Designing an antibody Fv against ThiS

The target, the sulfur carrier protein ThiS from Bacteroidota: MKLLLNGEPIVHGDGEATLSGMLKSQKIQASRGIAIAINDEVIPKNHWEDHALKENDQILIIKATQGG

The starting design: VH: QVQLVESGGGVVQPGGSLRLSCAASGFTFSNSDMHWVRQVPGKGLEWVAIIRYPRGRKYYADSVQGRFTISRDNSKKTLFLRMNSLRAEDTAVYYCAKDLPGSPAIGYWGQGTLVTVSS VL: DIQMTQSPSTLSASVGDRVTITCRASQGVVNVLAWYQQKPGKAPKLLIYKASSLHSGVPSRFSGSGSGTEFTLTITSLQPEDFATYYCQQYLWGYTFGQGTKVEIK

The two are predicted to dock like this:
């Protein structure tokens, strides 16, 4: 499955075709105050385990930092 | 029209148990994430639990984890909340709620059912 | 948990006034924020989701803005039916409501 992660093409073939599965295969830690958007829609944390990925999904990892 | 009707509230002693029901109509129940949200009379809102579709994953507020169980019967279009080991601080109006279609925001609420835990 | 703090707690206003309610998150929530209206004895109603998206059937005098940690709900011309309590809610990490802002008739 072809995806865009922070604008870079990746191929996800291992594990579940869910957002959590992709994060695990990319070794991305969920507990670092991050938010994740798929196709410009931010996905709540409780939805990551069940959110199905689709071919060419645009995935952005966003740091949930305070301004200023 | 989305309709959510809660029932099963009442007065119960501390340590007791109660089961709330929510009858749903006007939407495809099996394709919806469902919540329980509570409100102490005269105070603010507190989220309690969610059950997700289609796999039925469940998540709870820390305040109720291990004591409350959310469940659903899709054939009867009914959401449940089993509350065990009730405490005085569980006294509240309990709302059944549904996410918006295609969005994770809570879009529709029932009228609520009152649970009073008193010694 | 992400704590949500609303201000003011109570606001007195007249019909026709512009009303602004502020909600602050203890951690950034991007735009994953909703606003609800609740009248006495009734369930909350969704007004705004994703910080600024108007729910179907909500009058256009309601608007939401902000991102990250600071959000506002604005009513541009207060109507008699708008006297109610308003809650913000983040839904990015868990689900947390603000303590509410009561809008009262002056």

The site centres on the target's stretch from Glu41 to Asp50, a loop and short helix, with Ile34 and Ala35 on a nearby strand. Binder residues are marked HC (heavy chain) or LC (light chain) and numbered sequentially along each chain; unmarked residues are the target's. All structures and binding effects here are model predictions, not experimental findings. Each variant is compared with the working design, the best so far, and a change carries forward only where stated.

LC Val30, in CDR-L1, packs against Val42. Good or bad for binding: LC Val30Glu?

Result: Bad, by prediction. The glutamate touches Val42 and Ile62, and LC Trp93 gains Ile34, but LC Leu92 loses Ala35. A charge probably sits poorly among these nonpolar side chains.

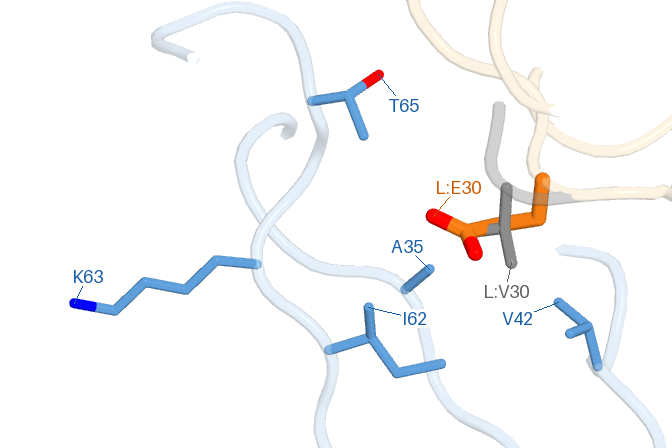
LC Val30Glu near Ala35, Val42 and Ile62, with the old side chain gray, the new one orange and target residues blue. The close-ups each come from a single predicted structure, whose polar contacts are dashed; only those that persist from model to model count as bonds in the text.

HC Arg52, in CDR-H2, packs and hydrogen-bonds with His47 and forms a salt bridge with Asp50. Is HC Arg52Trp harmful or helpful?

Result: Very harmful, the model suggests. No reliable pose emerges. A rigid, uncharged ring presumably cannot replace arginine's polar network.

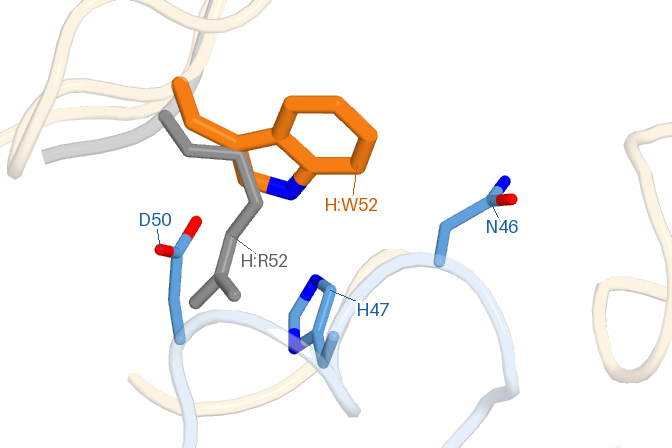
HC Arg52Trp with Asn46, His47 and Asp50.

HC Arg57, also in CDR-H2, lies against Glu49 and Asp50, forming salt bridges with both. Is binding worse or better with HC Arg57Leu?

Result: Predicted to be better, and this becomes the working design. Leucine keeps the packing without the salt bridges. Exposed charge pairs often gain little over contact with water, so a compact side chain that fits may be worth more.

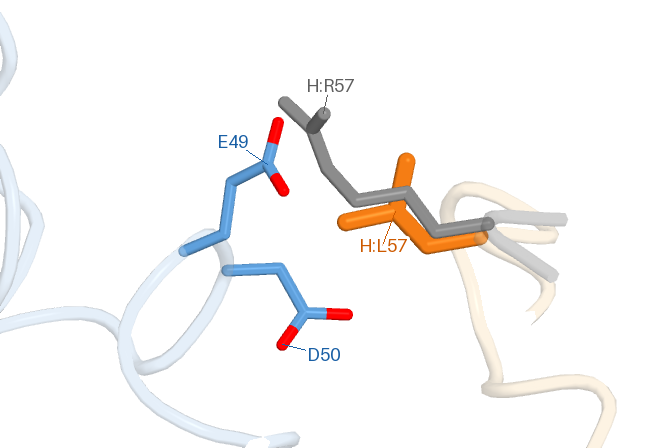
HC Arg57Leu beside Glu49 and Asp50.

With HC Leu57 in place, LC Val30 still rests on Val42. Good or bad for binding in this setting: LC Val30Glu?

Result: Very bad, as modelled. Glutamate again touches Val42 and Ile62. LC Ser26 gains a backbone bond to Gly67, and LC Trp93 trades Ser31 for Ile34 and Ala35. However, LC Leu92 loses Ala35 and HC Arg52 loses its hydrogen bond to His47, suggesting that the charge unsettles the wider interface.

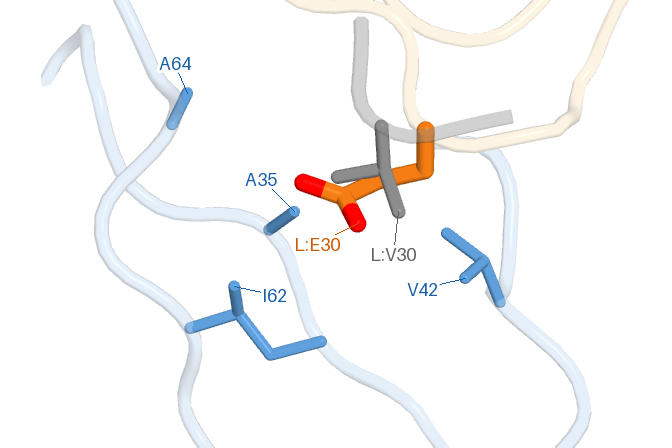
LC Val30Glu with Ala35, Val42, Ile62 and Ala64.

In the working design, LC Trp93 of CDR-L3 packs on Ser31, Arg32 and Lys45 and hydrogen-bonds to the Ile34 backbone. Is LC Trp93Gln harmful or helpful?

Result: Harmful, by prediction. Glutamine keeps only Lys45, and the hydrogen bond from HC Arg52 to His47 disappears. The broad ring seems needed to span this surface.

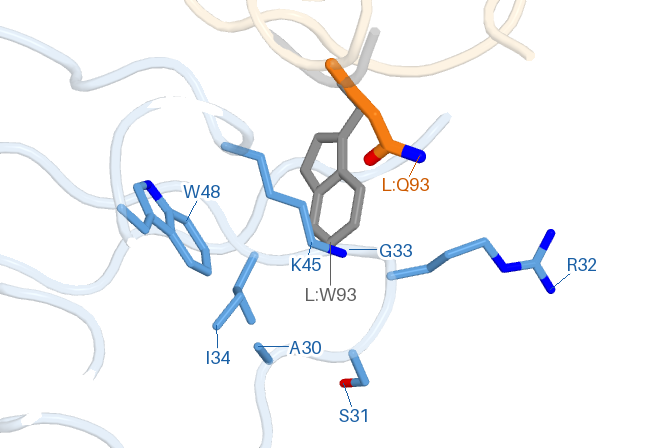
LC Trp93Gln with Ser31, Arg32, Ile34 and Lys45.

HC Arg52 still engages both His47 and Asp50. Is binding worse or better with HC Arg52His?

Result: Predicted to be much worse, with no dependable pose. Histidine is shorter and mostly uncharged, so it probably cannot bridge the two residues.

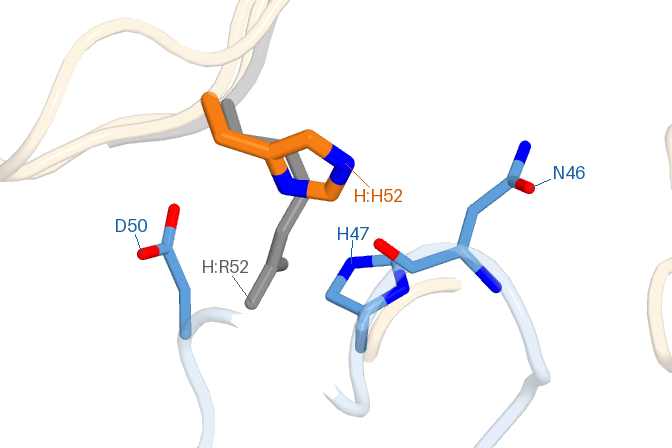
HC Arg52His with Asn46, His47 and Asp50.

LC Asn31, in CDR-L1, only grazes Val42. Good or bad for binding: LC Asn31Met?

Result: Very bad in the model, which cannot place the binder with confidence. So faint a contact does not explain the loss; asparagine may help shape its own loop.

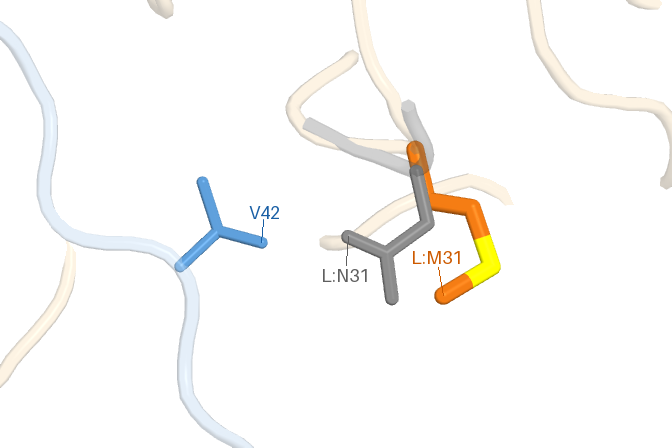
LC Asn31Met near Val42.

Serine is a smaller polar alternative to that asparagine at the edge of Val42. Is LC Asn31Ser harmful or helpful?

Result: Computed to be very harmful. Serine makes no lasting contact with the target. Since both a longer and a shorter replacement fare badly, the amide itself may matter, perhaps within the antibody.

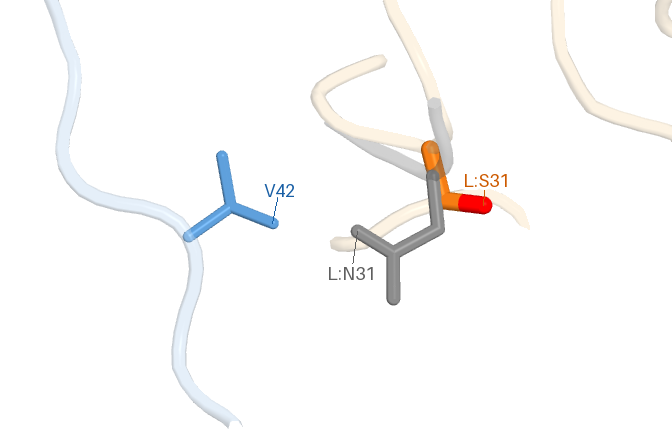
LC Asn31Ser near Val42.

LC Tyr95, in CDR-L3, brushes Asn46 and His47. Is binding worse or better with LC Tyr95Phe?

Result: Neither; predicted binding is about unchanged, and tyrosine stays. Phenylalanine still brushes Asn46, while LC Trp93 loses its bond to the Ile34 backbone. The hydroxyl appears to contribute little.

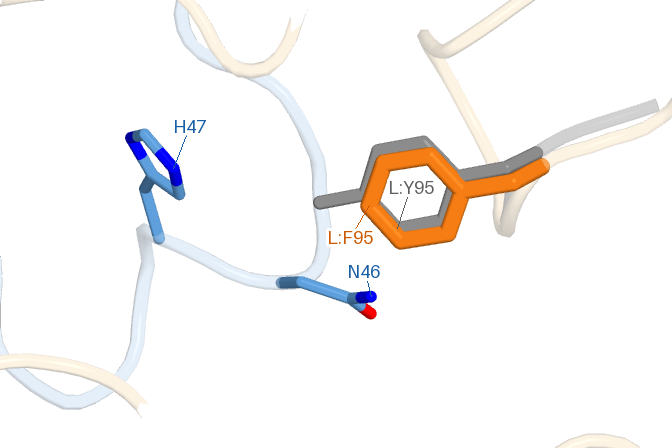
LC Tyr95Phe with Asn46 and His47.

HC Leu57 packs against Glu49 and Asp50. Good or bad for binding: HC Leu57Lys?

Result: Very bad, by prediction. Lysine forms a salt bridge with Glu49 but gives up the packing, and HC Arg55 loses a hydrogen bond to the Glu49 backbone. Close fit seems to count for more here than opposite charge.

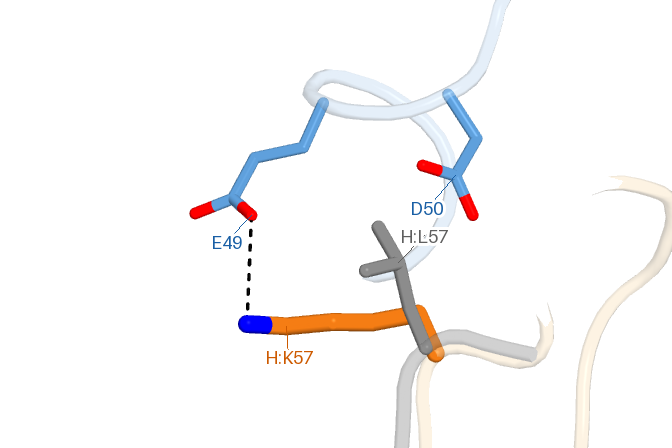
HC Leu57Lys beside Glu49 and Asp50.

HC Tyr59, in CDR-H2, packs on Asn46 and hydrogen-bonds to its backbone and to Glu49. Is HC Tyr59Val harmful or helpful?

Result: Very harmful, the model suggests, and no trustworthy pose remains. Valine lacks both the reach and the hydroxyl that these contacts probably require.

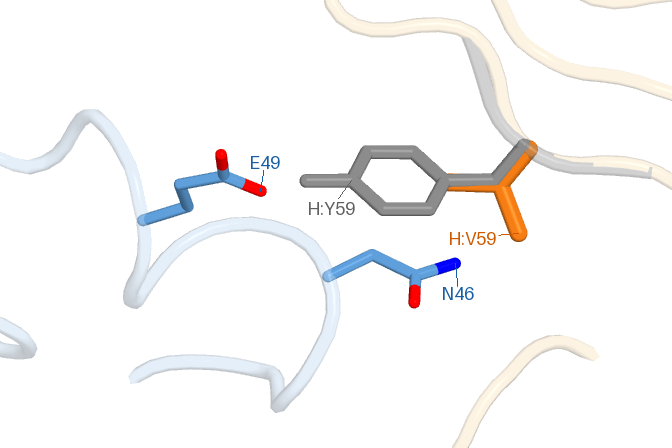
HC Tyr59Val, laid onto the working design's pose, with Asn46 and Glu49.

HC Asp33, in CDR-H1, makes only glancing contact with His47. Is binding worse or better with HC Asp33Glu?

Result: Predicted to be worse. The longer acid packs and hydrogen-bonds with His47, but HC Tyr59 loses its bond to the Asn46 backbone. The extra length may disturb an arrangement that already fits.

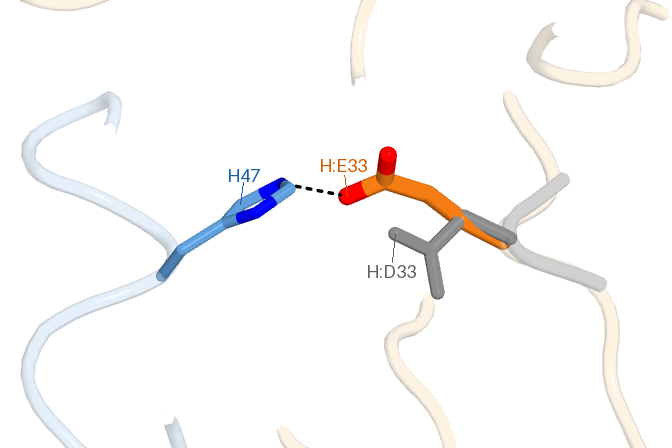
HC Asp33Glu next to His47.

LC Gly28, in CDR-L1, shares a backbone hydrogen bond with Ala64. Good or bad for binding: LC Gly28Asp?

Result: Neither good nor bad, as modelled, so glycine stays. Aspartate packs on Ala64 in place of that bond, and HC Ser103 gains a hydrogen bond to Glu41. Meanwhile HC Arg55 loses the Glu49 backbone, LC Leu92 loses Ala35 and LC Trp93 loses Ser31. Gains and losses appear to cancel.

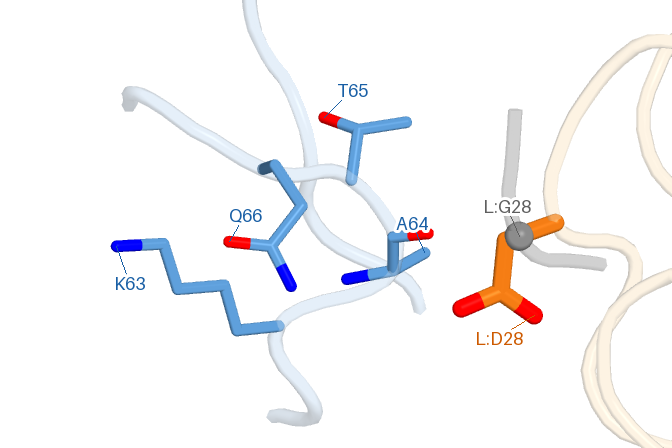
LC Gly28Asp with Lys63, Ala64, Thr65 and Gln66.

Next door, LC Val29 lightly touches Ala64. Is LC Val29Tyr harmful or helpful?

Result: Computed to be very harmful, with no convincing pose. The slight contact explains little. This position often points inward to support CDR-L1, where tyrosine may be too large.

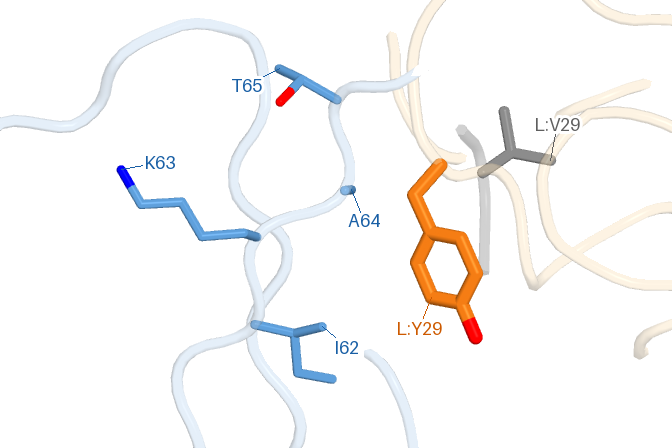
LC Val29Tyr, laid onto the working design's pose, with Ile62, Lys63, Ala64 and Thr65.

LC Leu92, in CDR-L3, packs on Ala35 and shares a backbone hydrogen bond with Lys45. Is binding worse or better with LC Leu92Trp?

Result: Predicted to be better, and the change joins HC Leu57 in the working design. Tryptophan keeps both contacts, adds packing on Pro44, Lys45 and Trp48, and bonds backbone to backbone with Asn46. LC Val32 now meets Pro44, while LC Tyr91 and LC Trp93 engage Asn46. The ring probably fills space that leucine leaves open, outweighing the loss of HC Tyr59's contacts with Asn46 and HC Arg55's bond to Glu49.

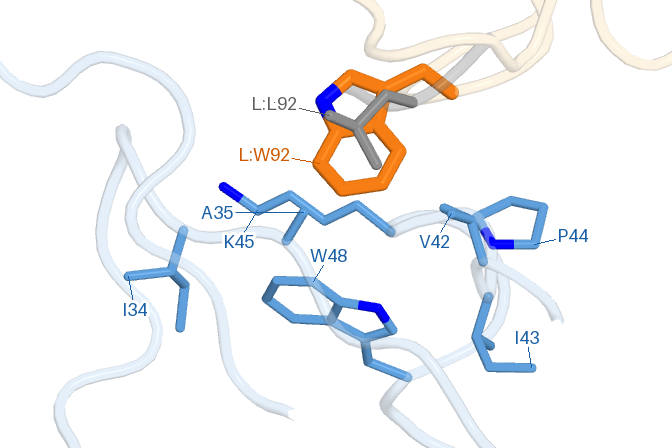
LC Leu92Trp among Ala35, Pro44, Lys45 and Trp48.

In this working design, HC Arg52 retains its hydrogen bond and packing with His47 and its salt bridge to Asp50. Good or bad for binding: HC Arg52Asn?

Result: Bad, by prediction. Asparagine hydrogen-bonds to Asp50 but leaves His47. HC Leu57 loses Asp50, although HC Arg55 regains the Glu49 backbone. Like tryptophan and histidine, asparagine seems to lack the necessary combination of reach and charge.

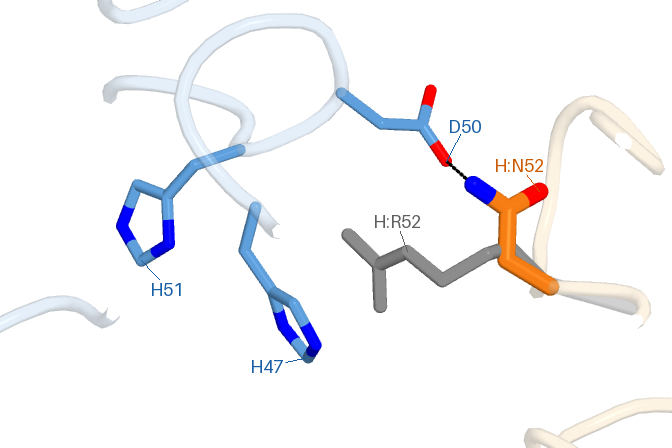
HC Arg52Asn with His47, Asp50 and His51.

HC Leu57 continues to rest on Glu49 and Asp50. Is HC Leu57Phe harmful or helpful?

Result: Harmful, the model suggests. Phenylalanine packs on the same residues, so the contacts do not explain the difference. Leucine's smaller, branched shape may simply fit better.

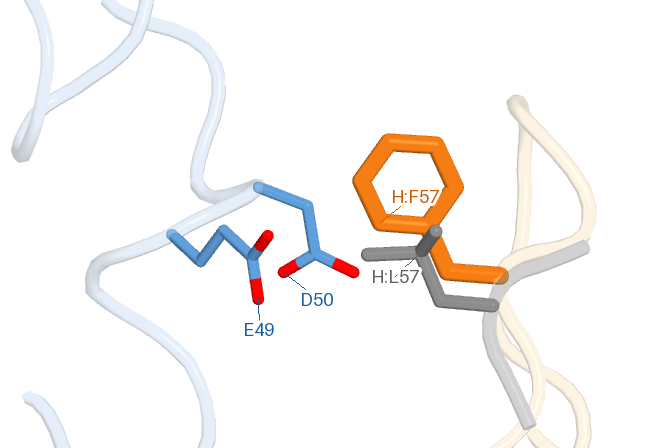
HC Leu57Phe beside Glu49 and Asp50.

HC Ile50, in CDR-H2, has no consistent contact with the target. Is binding worse or better with HC Ile50Glu?

Result: Predicted to be better, and the change is kept. Glutamate only skims His47, but HC Arg52 gains a hydrogen bond to the Asn46 backbone. The benefit may be indirect, with the acid helping to position that arginine.

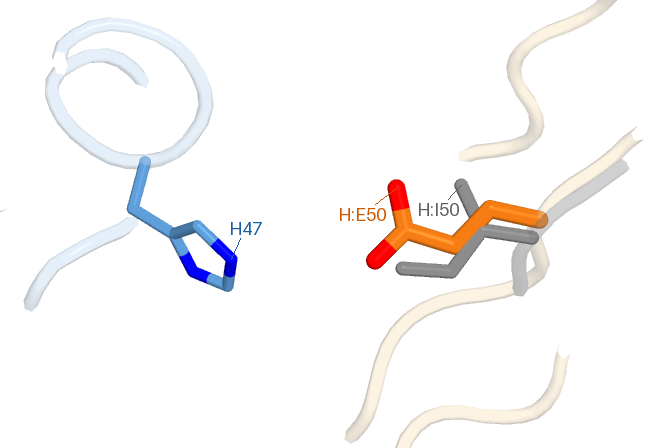
HC Ile50Glu near His47.

The best design overall carries HC Ile50Glu, HC Arg57Leu and LC Leu92Trp. Its interface is modelled with confidence, and it is predicted to bind far better than the start.

The final design: VH: QVQLVESGGGVVQPGGSLRLSCAASGFTFSNSDMHWVRQVPGKGLEWVAEIRYPRGLKYYADSVQGRFTISRDNSKKTLFLRMNSLRAEDTAVYYCAKDLPGSPAIGYWGQGTLVTVSS VL: DIQMTQSPSTLSASVGDRVTITCRASQGVVNVLAWYQQKPGKAPKLLIYKASSLHSGVPSRFSGSGSGTEFTLTITSLQPEDFATYYCQQYWWGYTFGQGTKVEIK

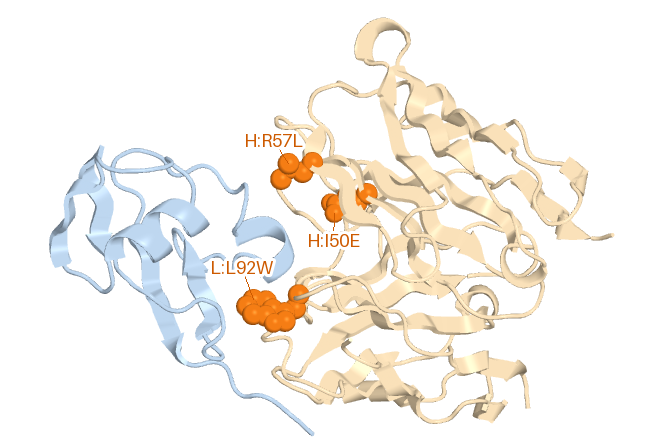
The whole final complex, with the target pale blue, the binder pale orange and side chains that differ from the start as orange spheres.

The predictions favor a binder that grips the target from Pro44 to Asp50. On the light chain, that means tryptophan at LC 92 against Ala35, Pro44, Lys45 and Trp48, tryptophan at LC 93 along Lys45 and Asn46, and CDR-L3 backbone bonds to Asn46. A small nonpolar residue at LC 30 suits Ala35 and Val42. LC Lys50 pairs with Glu41 and HC Pro104 packs on Pro44 and His47, though neither is varied here.

On the heavy chain, the predictions favor arginine at HC 52 for Asn46, His47 and Asp50, with glutamate nearby at HC 50. They also favor tyrosine at HC 59 to reach Glu49, and leucine at HC 57 over a positive or aromatic side chain. They argue against glutamate at LC 30 or HC 33, bulk at LC 29, and replacing LC Asn31, however little it touches. Against this target, an added salt bridge or hydrogen bond is no guarantee of better predicted binding.